# Side-chain swaps in a minibinder against Cphy_2880

The binder covered a surface of the putative regulatory protein Cphy_2880, from *Lachnoclostridium phytofermentans*, built around the target's strand I19–I22. Nearby, target P28, M32, V56 and I62 offered nonpolar surface, while target R23, R31 and E58 supplied charges. All structures and outcomes described here were computed, and none was measured.

Target sequence: MNKLINIGFGNVVNAGKIISVIRPEAAPVKRMVQNAKDSGSCVDATCGRKCKAVVVMETGQIVLSALLPETIANRVNQRESIESNEVFQAL

The 63-residue starting binder: PPMSGEEALAVFTPVRPDLSPGESLRFVERRSPRLSGDIRRDLLEIARAYSEAREELLAAAAQ

Here is the predicted structure of the unmutated complex.
Amino acid sequence: MNKLINIGFGNVVNAGKIISVIRPEAAPVKRMVQNAKDSGSCVDATCGRKCKAVVVMETGQIVLSALLPETIANRVNQRESIESNEVFQAL
Amino acid sequence: PPMSGEEALAVFTPVRPDLSPGESLRFVERRSPRLSGDIRRDLLEIARAYSEAREELLAAAAQ
């Protein structure tokens, strides 16, 4: 079942299309993000807040989020979570 | 320099934490063919380091 999850500020992604969620600080991750920006495949969903998660999509896009990676991963693995206070507070 | 196991454990958050280390790596490999080669290479570097670090932890726990 394909479900949409909110990764901040009303931006949604297909949870079934997420390959991995990675913190932005490591050199290979910074390189990956820069390459995605250079090729036009980077979607910035932080709305100007500090990027805390790099979401790698099966579609070939790299999505930047201000949510913690654990928050995003929990949403991917939750059976049915319609709303979360953590999400609204993080925004 | 290659990513250390300690760094990989700190930065990589699996979407399928129920998978074994080898299955976790294959999950990433199978789902990444649409990524550009440079992006895929960096992703697999991270995923491989994570998988190896997970294997080391499991082996240590079995002792």

Binder residues 11–15 ran along the target strand, forming backbone hydrogen bonds with target R23, V21 and N77. The binder's second helix covered target I19, and its third lay against the target helix bearing P28 and M32. Below, residues belong to the binder unless marked as the target's. Each variant was built on and compared with the baseline, the best design up to that point.

## P2→G/A10→R/R54→M

P2→G/A10→R/R54→M was predicted to be neutral. In helix 1, A10 had only grazed target R23, whereas R10 formed a backbone hydrogen bond with it. Positions 2 and 54 made no lasting target contact before or after. The starting design remained the baseline.

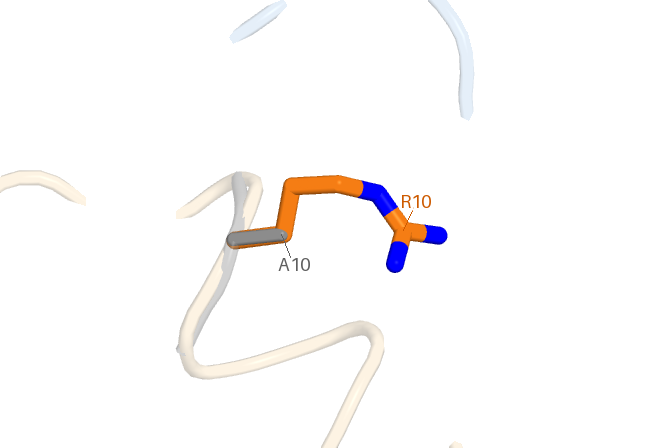
A10→R, with the old side chain gray and the new one orange; target residues, blue in close-ups, were too distant to draw here. These views use one predicted model apiece and draw its polar contacts as dashes; the text goes by what most predictions agree on, which may be fewer bonds.

## M3→F/S24→I/E45→R

M3→F/S24→I/E45→R scored level with the baseline and was not kept. F3 rested on target P28 as methionine had, and position 24 stayed off the interface. In helix 3, R45 replaced a salt bridge to target R31 with two neighboring positive charges, suggesting that this bridge was dispensable.

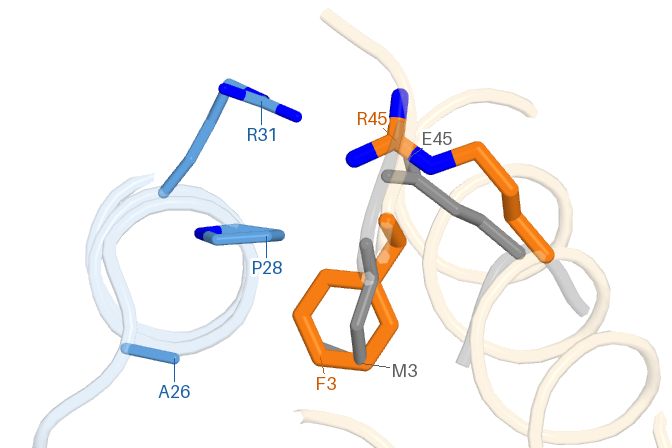
M3→F and E45→R with target A26, P28 and R31.

## F12→Y/T13→W/F27→M

The swaps F12→Y/T13→W/F27→M were predicted to be harmless but offered no gain. Y12 preserved packing against target S20 and I22. W13 kept the backbone bond to target V21 and spread onto target R23, E70 and A73, while M27 largely withdrew from target I19. These changes may have offset each other.

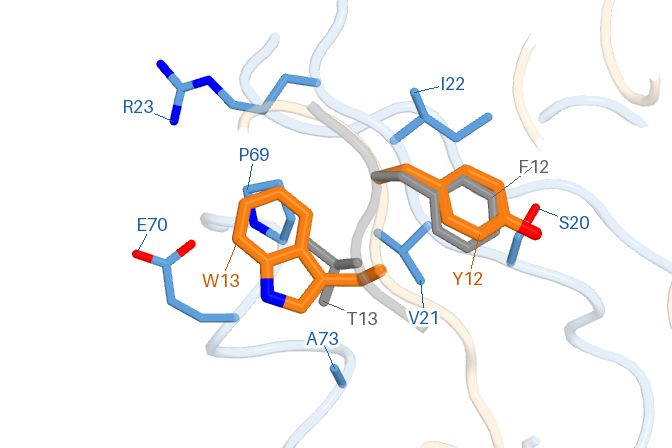
T13→W and F12→Y with target S20–R23, P69, E70 and A73.

## V11→L/V15→Y/I39→M

With V11→L/V15→Y/I39→M, the modelled interface deteriorated sharply. L11 traded target I22 for target A26, and M39 lost isoleucine's contacts with target N35 and A36. Y15 touched more of the target than valine had, but T13 stopped packing against target V21, and L35 and L43 left target V56. The larger ring may have displaced the binder, although no swap was tested alone.

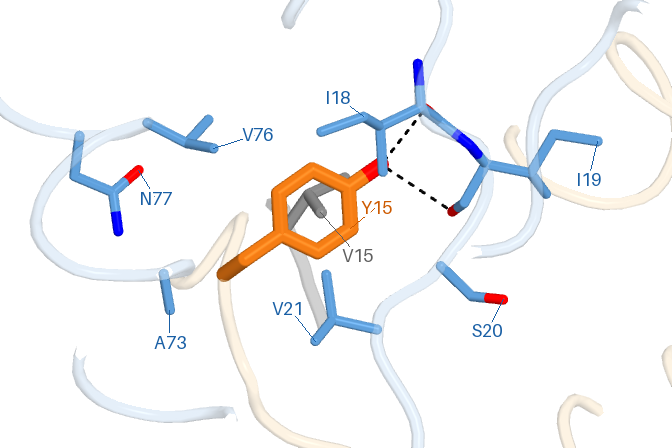
V15→Y with target I18–V21, A73, V76 and N77.

## F12→T/S32→V/R34→H

F12→T/S32→V/R34→H scored below the baseline. The small T12 lost the ring's packing against target S20 and I22, and its neighbors also shed contacts along the strand. In the loop after helix 2, V32 reached target I19 and H34 hydrogen-bonded to the backbone of target E58, apparently without compensating.

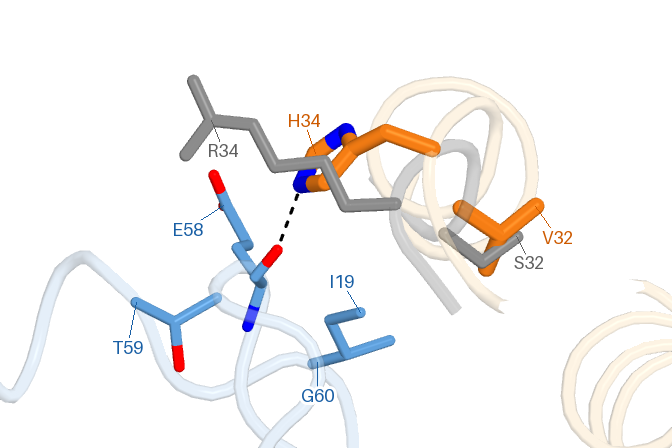
R34→H and S32→V with target I19 and E58–G60.

## T13→V/P14→W/R31→F

T13→V/P14→W/R31→F was predicted to be strongly deleterious. The binder could no longer be placed reliably, so its new contacts were unknown. Binder R31 had formed a salt bridge with target E58 and a hydrogen bond to the backbone of target G16, neither of which a phenyl ring can supply. Replacing the rigid P14 with bulky tryptophan could also have disturbed the loop.

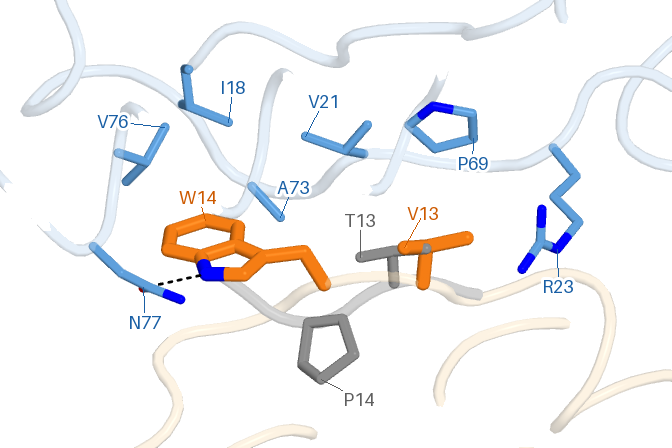
T13→V and P14→W with target residues including V21, P69 and A73.

## M3→F/F12→Y/R26→E

The predicted effect of M3→F/F12→Y/R26→E was negligible. F3 touched target A26 as well as P28, and position 26 stayed clear of the target. Y12 again matched phenylalanine's contacts with target S20 and I22, suggesting that either ring suited this site.

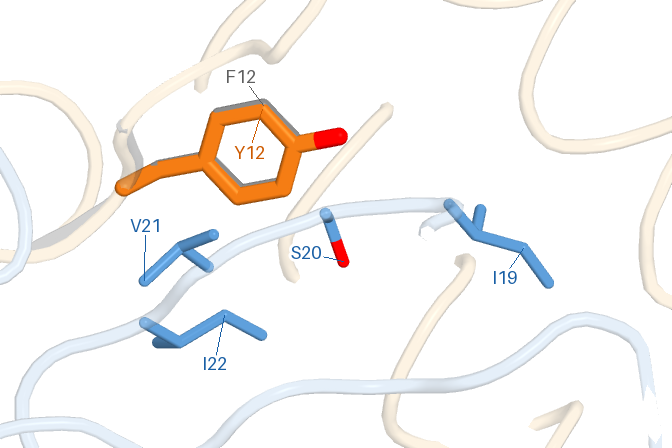
F12→Y with target I19–I22.

## P2→G/E6→A/D42→L

P2→G/E6→A/D42→L was predicted to be harmful. Of these positions, only 42, in helix 3, steadily contacted the target. Leucine lay against target P28, R31 and M32 but could not reproduce aspartate's salt bridge to target R31. Charge therefore seemed more useful here than extra nonpolar surface.

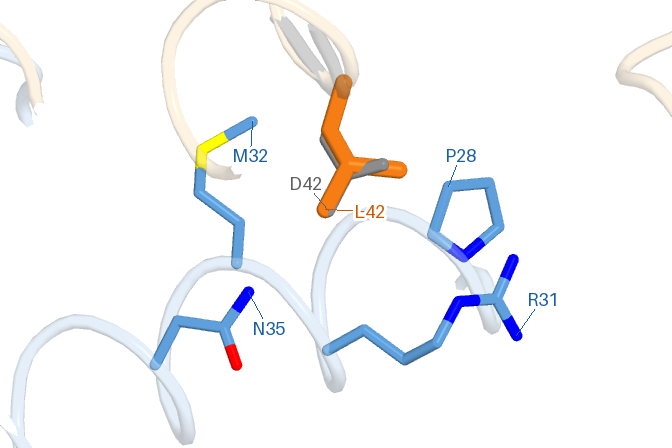
D42→L with target P28, R31, M32 and N35.

## F12→Q/R34→Y/D42→S

The variant F12→Q/R34→Y/D42→S scored far below the baseline. Polar Q12 merely brushed the strand, and S42 retained contact with target M32 but lost the salt bridge to target R31. Position 34 remained peripheral. Losing the ring and the acid together plausibly explained the size of the drop.

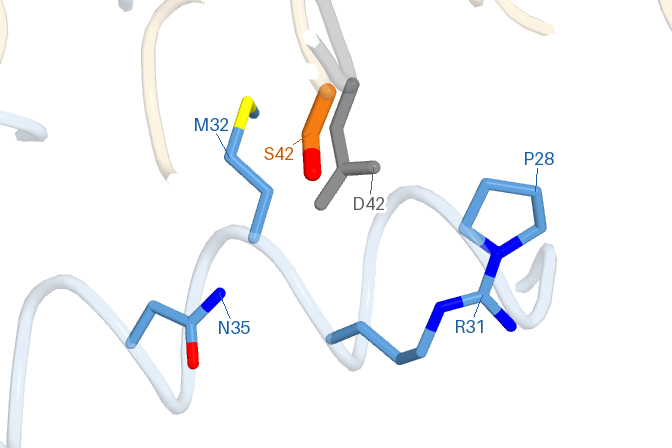
D42→S with target P28, R31, M32 and N35.

## V11→F/T13→H/D42→E

V11→F/T13→H/D42→E was predicted to be neutral, leaving the starting design as the baseline. E42 maintained the salt bridge to target R31 despite its extra length. F11 shifted from target I22 to target A26, and H13 added target E70. Both kept their backbone hydrogen bonds, which require no particular side chain.

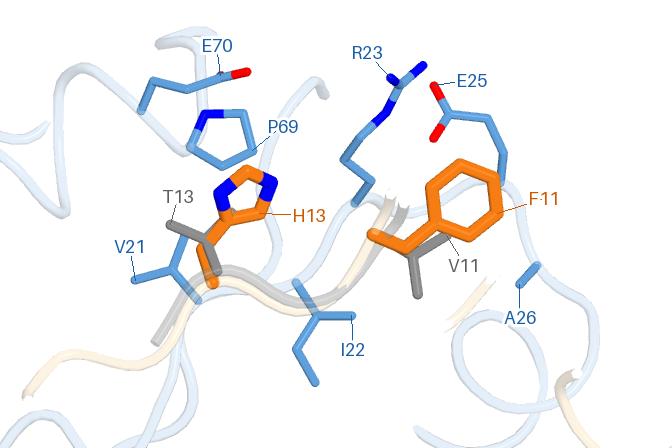
T13→H and V11→F with target residues including V21–R23, A26, P69 and E70.

## P2→G/A10→R/E45→M

With P2→G/A10→R/E45→M, the modelled interface improved, and this variant became the baseline. M45 gave up the salt bridge to target R31 but stayed against target P28, whose nonpolar ring should suit methionine. R10 made a backbone hydrogen bond to target R23, and G2 had no stable contact. Because P2→G/A10→R had been neutral alongside R54→M, E45→M was the likeliest contributor, though it was not strictly isolated.

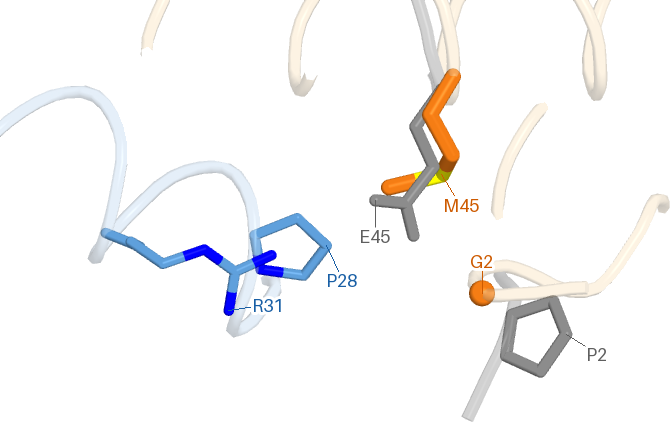
E45→M and P2→G with target P28 and R31.

## I39→L/D42→W/M45→I

I39→L/D42→W/M45→I had a negative predicted effect. L39 lost target N35 and A36, as methionine had, and I45 no longer reached target P28. W42 covered target P28 and M32 at the expense of the salt bridge to target R31. Any of these losses along helix 3 could have contributed.

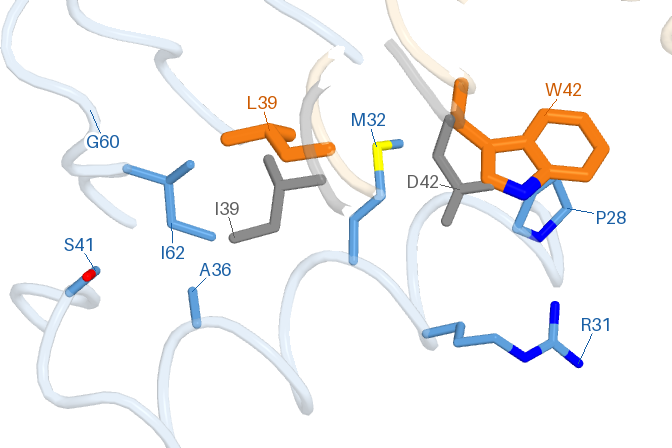
I39→L and D42→W with target residues including P28, R31, M32, A36 and I62.

## S32→A/D38→V/M45→E

S32→A/D38→V/M45→E was predicted to be very harmful. E45 regained its salt bridge to target R31 but did not pack against target P28. A32 lost a marginal contact with target I19, and V38 settled against target N35. Elsewhere, F12, V15 and binder R31 lost contacts. The result fitted a preference for methionine at 45, but could not be assigned to that reversal alone.

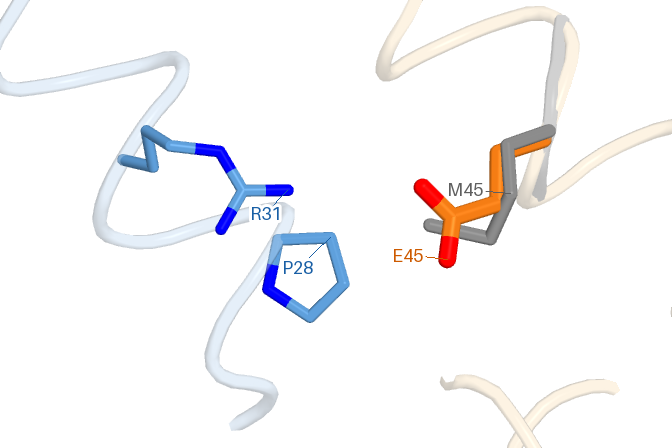
M45→E with target P28 and R31.

## R10→Y/V15→I/I46→Y

After R10→Y/V15→I/I46→Y, the modelled interface deteriorated greatly. Y10 packed against target R23, while V11 lost its packing against target I22 and R23. I15 exchanged target I19 for target S20, V21 and V76, and position 46 remained marginal. A larger residue at 15 had again accompanied a steep fall, hinting at limited room there.

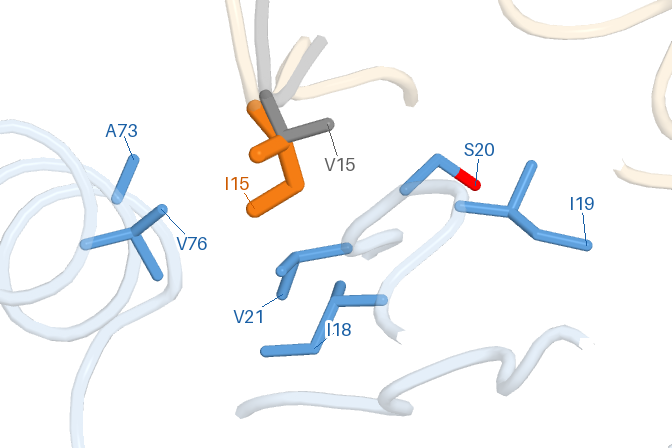
V15→I with target I18–V21, A73 and V76.

## V11→I/S36→R/S51→A

V11→I/S36→R/S51→A scored above the baseline, and all three swaps were carried forward. I11, β-branched like valine, preserved the contacts with target I22 and R23. The long R36 reached from its loop to target S39, which serine had not, and nearby D38 gained a hydrogen bond to target N35. Position 51 lay outside the interface. Wider coverage of the target helix may have accounted for the gain.

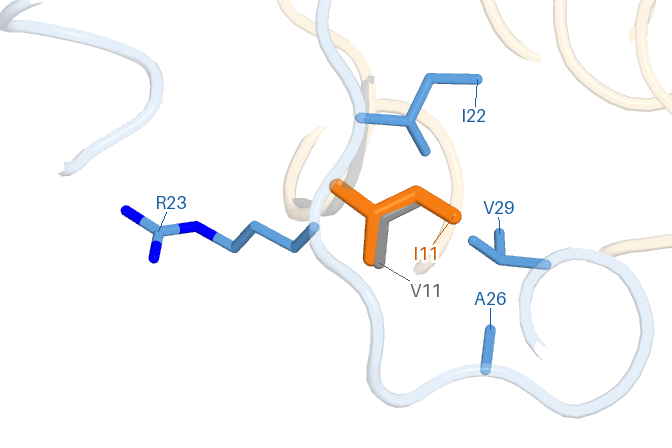
V11→I with target I22, R23, A26 and V29.

## E6→A/S24→T/D38→P

E6→A/S24→T/D38→P was predicted to be beneficial and became the baseline. P38 gave up aspartate's hydrogen bond to target N35, while R36 acquired one. Positions 6 and 24 stayed off the target, and F12 lost target I22. The contacts did not readily explain the gain, although proline may have stiffened the start of helix 3.

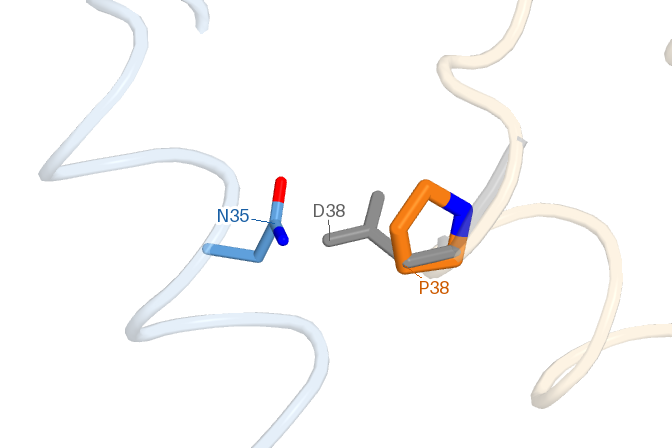
D38→P with target N35.

## I11→A/T13→V/R34→G

The swaps I11→A/T13→V/R34→G scored about even with the baseline and were not retained. A11 lost its packing against target I22 and R23, V13 against target V21, and G34 against target T59. The backbone bonds at 11 and 13 survived, and may have mattered more than those side chains. Tolerance of V13 also pointed to P14→W or R31→F in the earlier loss of a reliable placement.

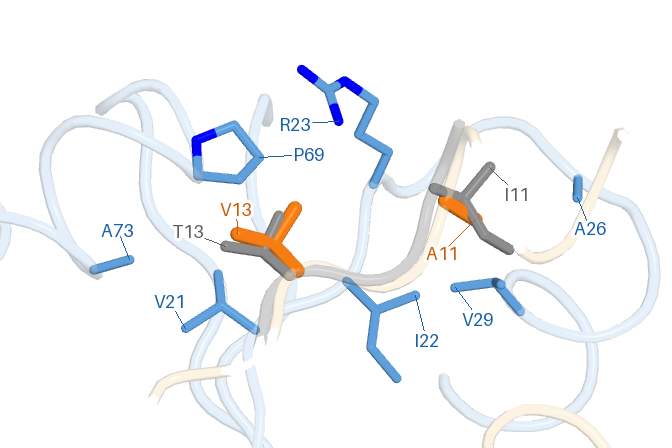
T13→V and I11→A with target residues including V21–R23 and P69.

## R34→G/R36→S/A51→V

R34→G/R36→S/A51→V was predicted to be neutral, so the baseline stood. G34 released target T59, S36 lost arginine's hydrogen bonds to target N35 and S39, and V51 made no stable contact. Either the two arginines contributed little in this design, or contacts gained by R10, F12 and V15 along the strand made up for them.

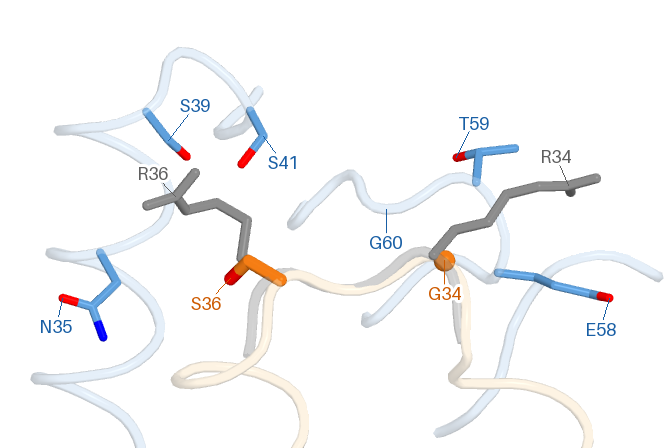
R34→G and R36→S with target N35, S39, S41 and E58–G60.

## The resulting design

The best design combined P2→G/A10→R/E45→M, V11→I/S36→R/S51→A and E6→A/S24→T/D38→P. It scored far above the starting binder, and its interface was predicted with confidence.

Final sequence: PGMSGAEALRIFTPVRPDLSPGETLRFVERRSPRLRGPIRRDLLMIARAYAEAREELLAAAAQ

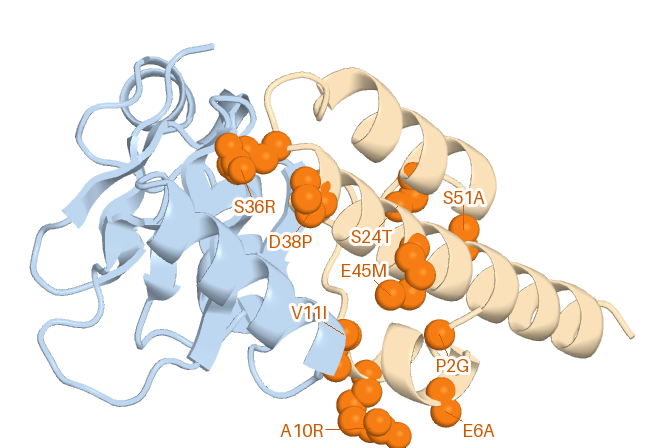
The whole final complex, with the target pale blue, the binder pale orange and the side chains that differ from the start as orange spheres.

## What the predictions favored

Because swaps came in groups, preferences at single positions remained inferences. Along the target strand, the predictions favored backbone hydrogen bonds from binder positions 11, 13 and 15, an aromatic ring at 12 and a compact valine at 15. Positions 11 and 13 accepted side chains of quite different sizes. Every baseline also kept F27 and V28 by target I19, binder R31 by target E58, and L35 and L43 by target V56.

Against the target helix, the predictions favored isoleucine at 39, an acid at 42 to pair with target R31, and methionine at 45 over target P28. Of the two original salt bridges to target R31, only that from 42 appeared worth preserving.

The swaps to avoid, on this evidence, were polar nonaromatic residues at 12, larger residues at 15, leucine or methionine at 39, uncharged residues at 42, and aromatics introduced together at 14 and 31.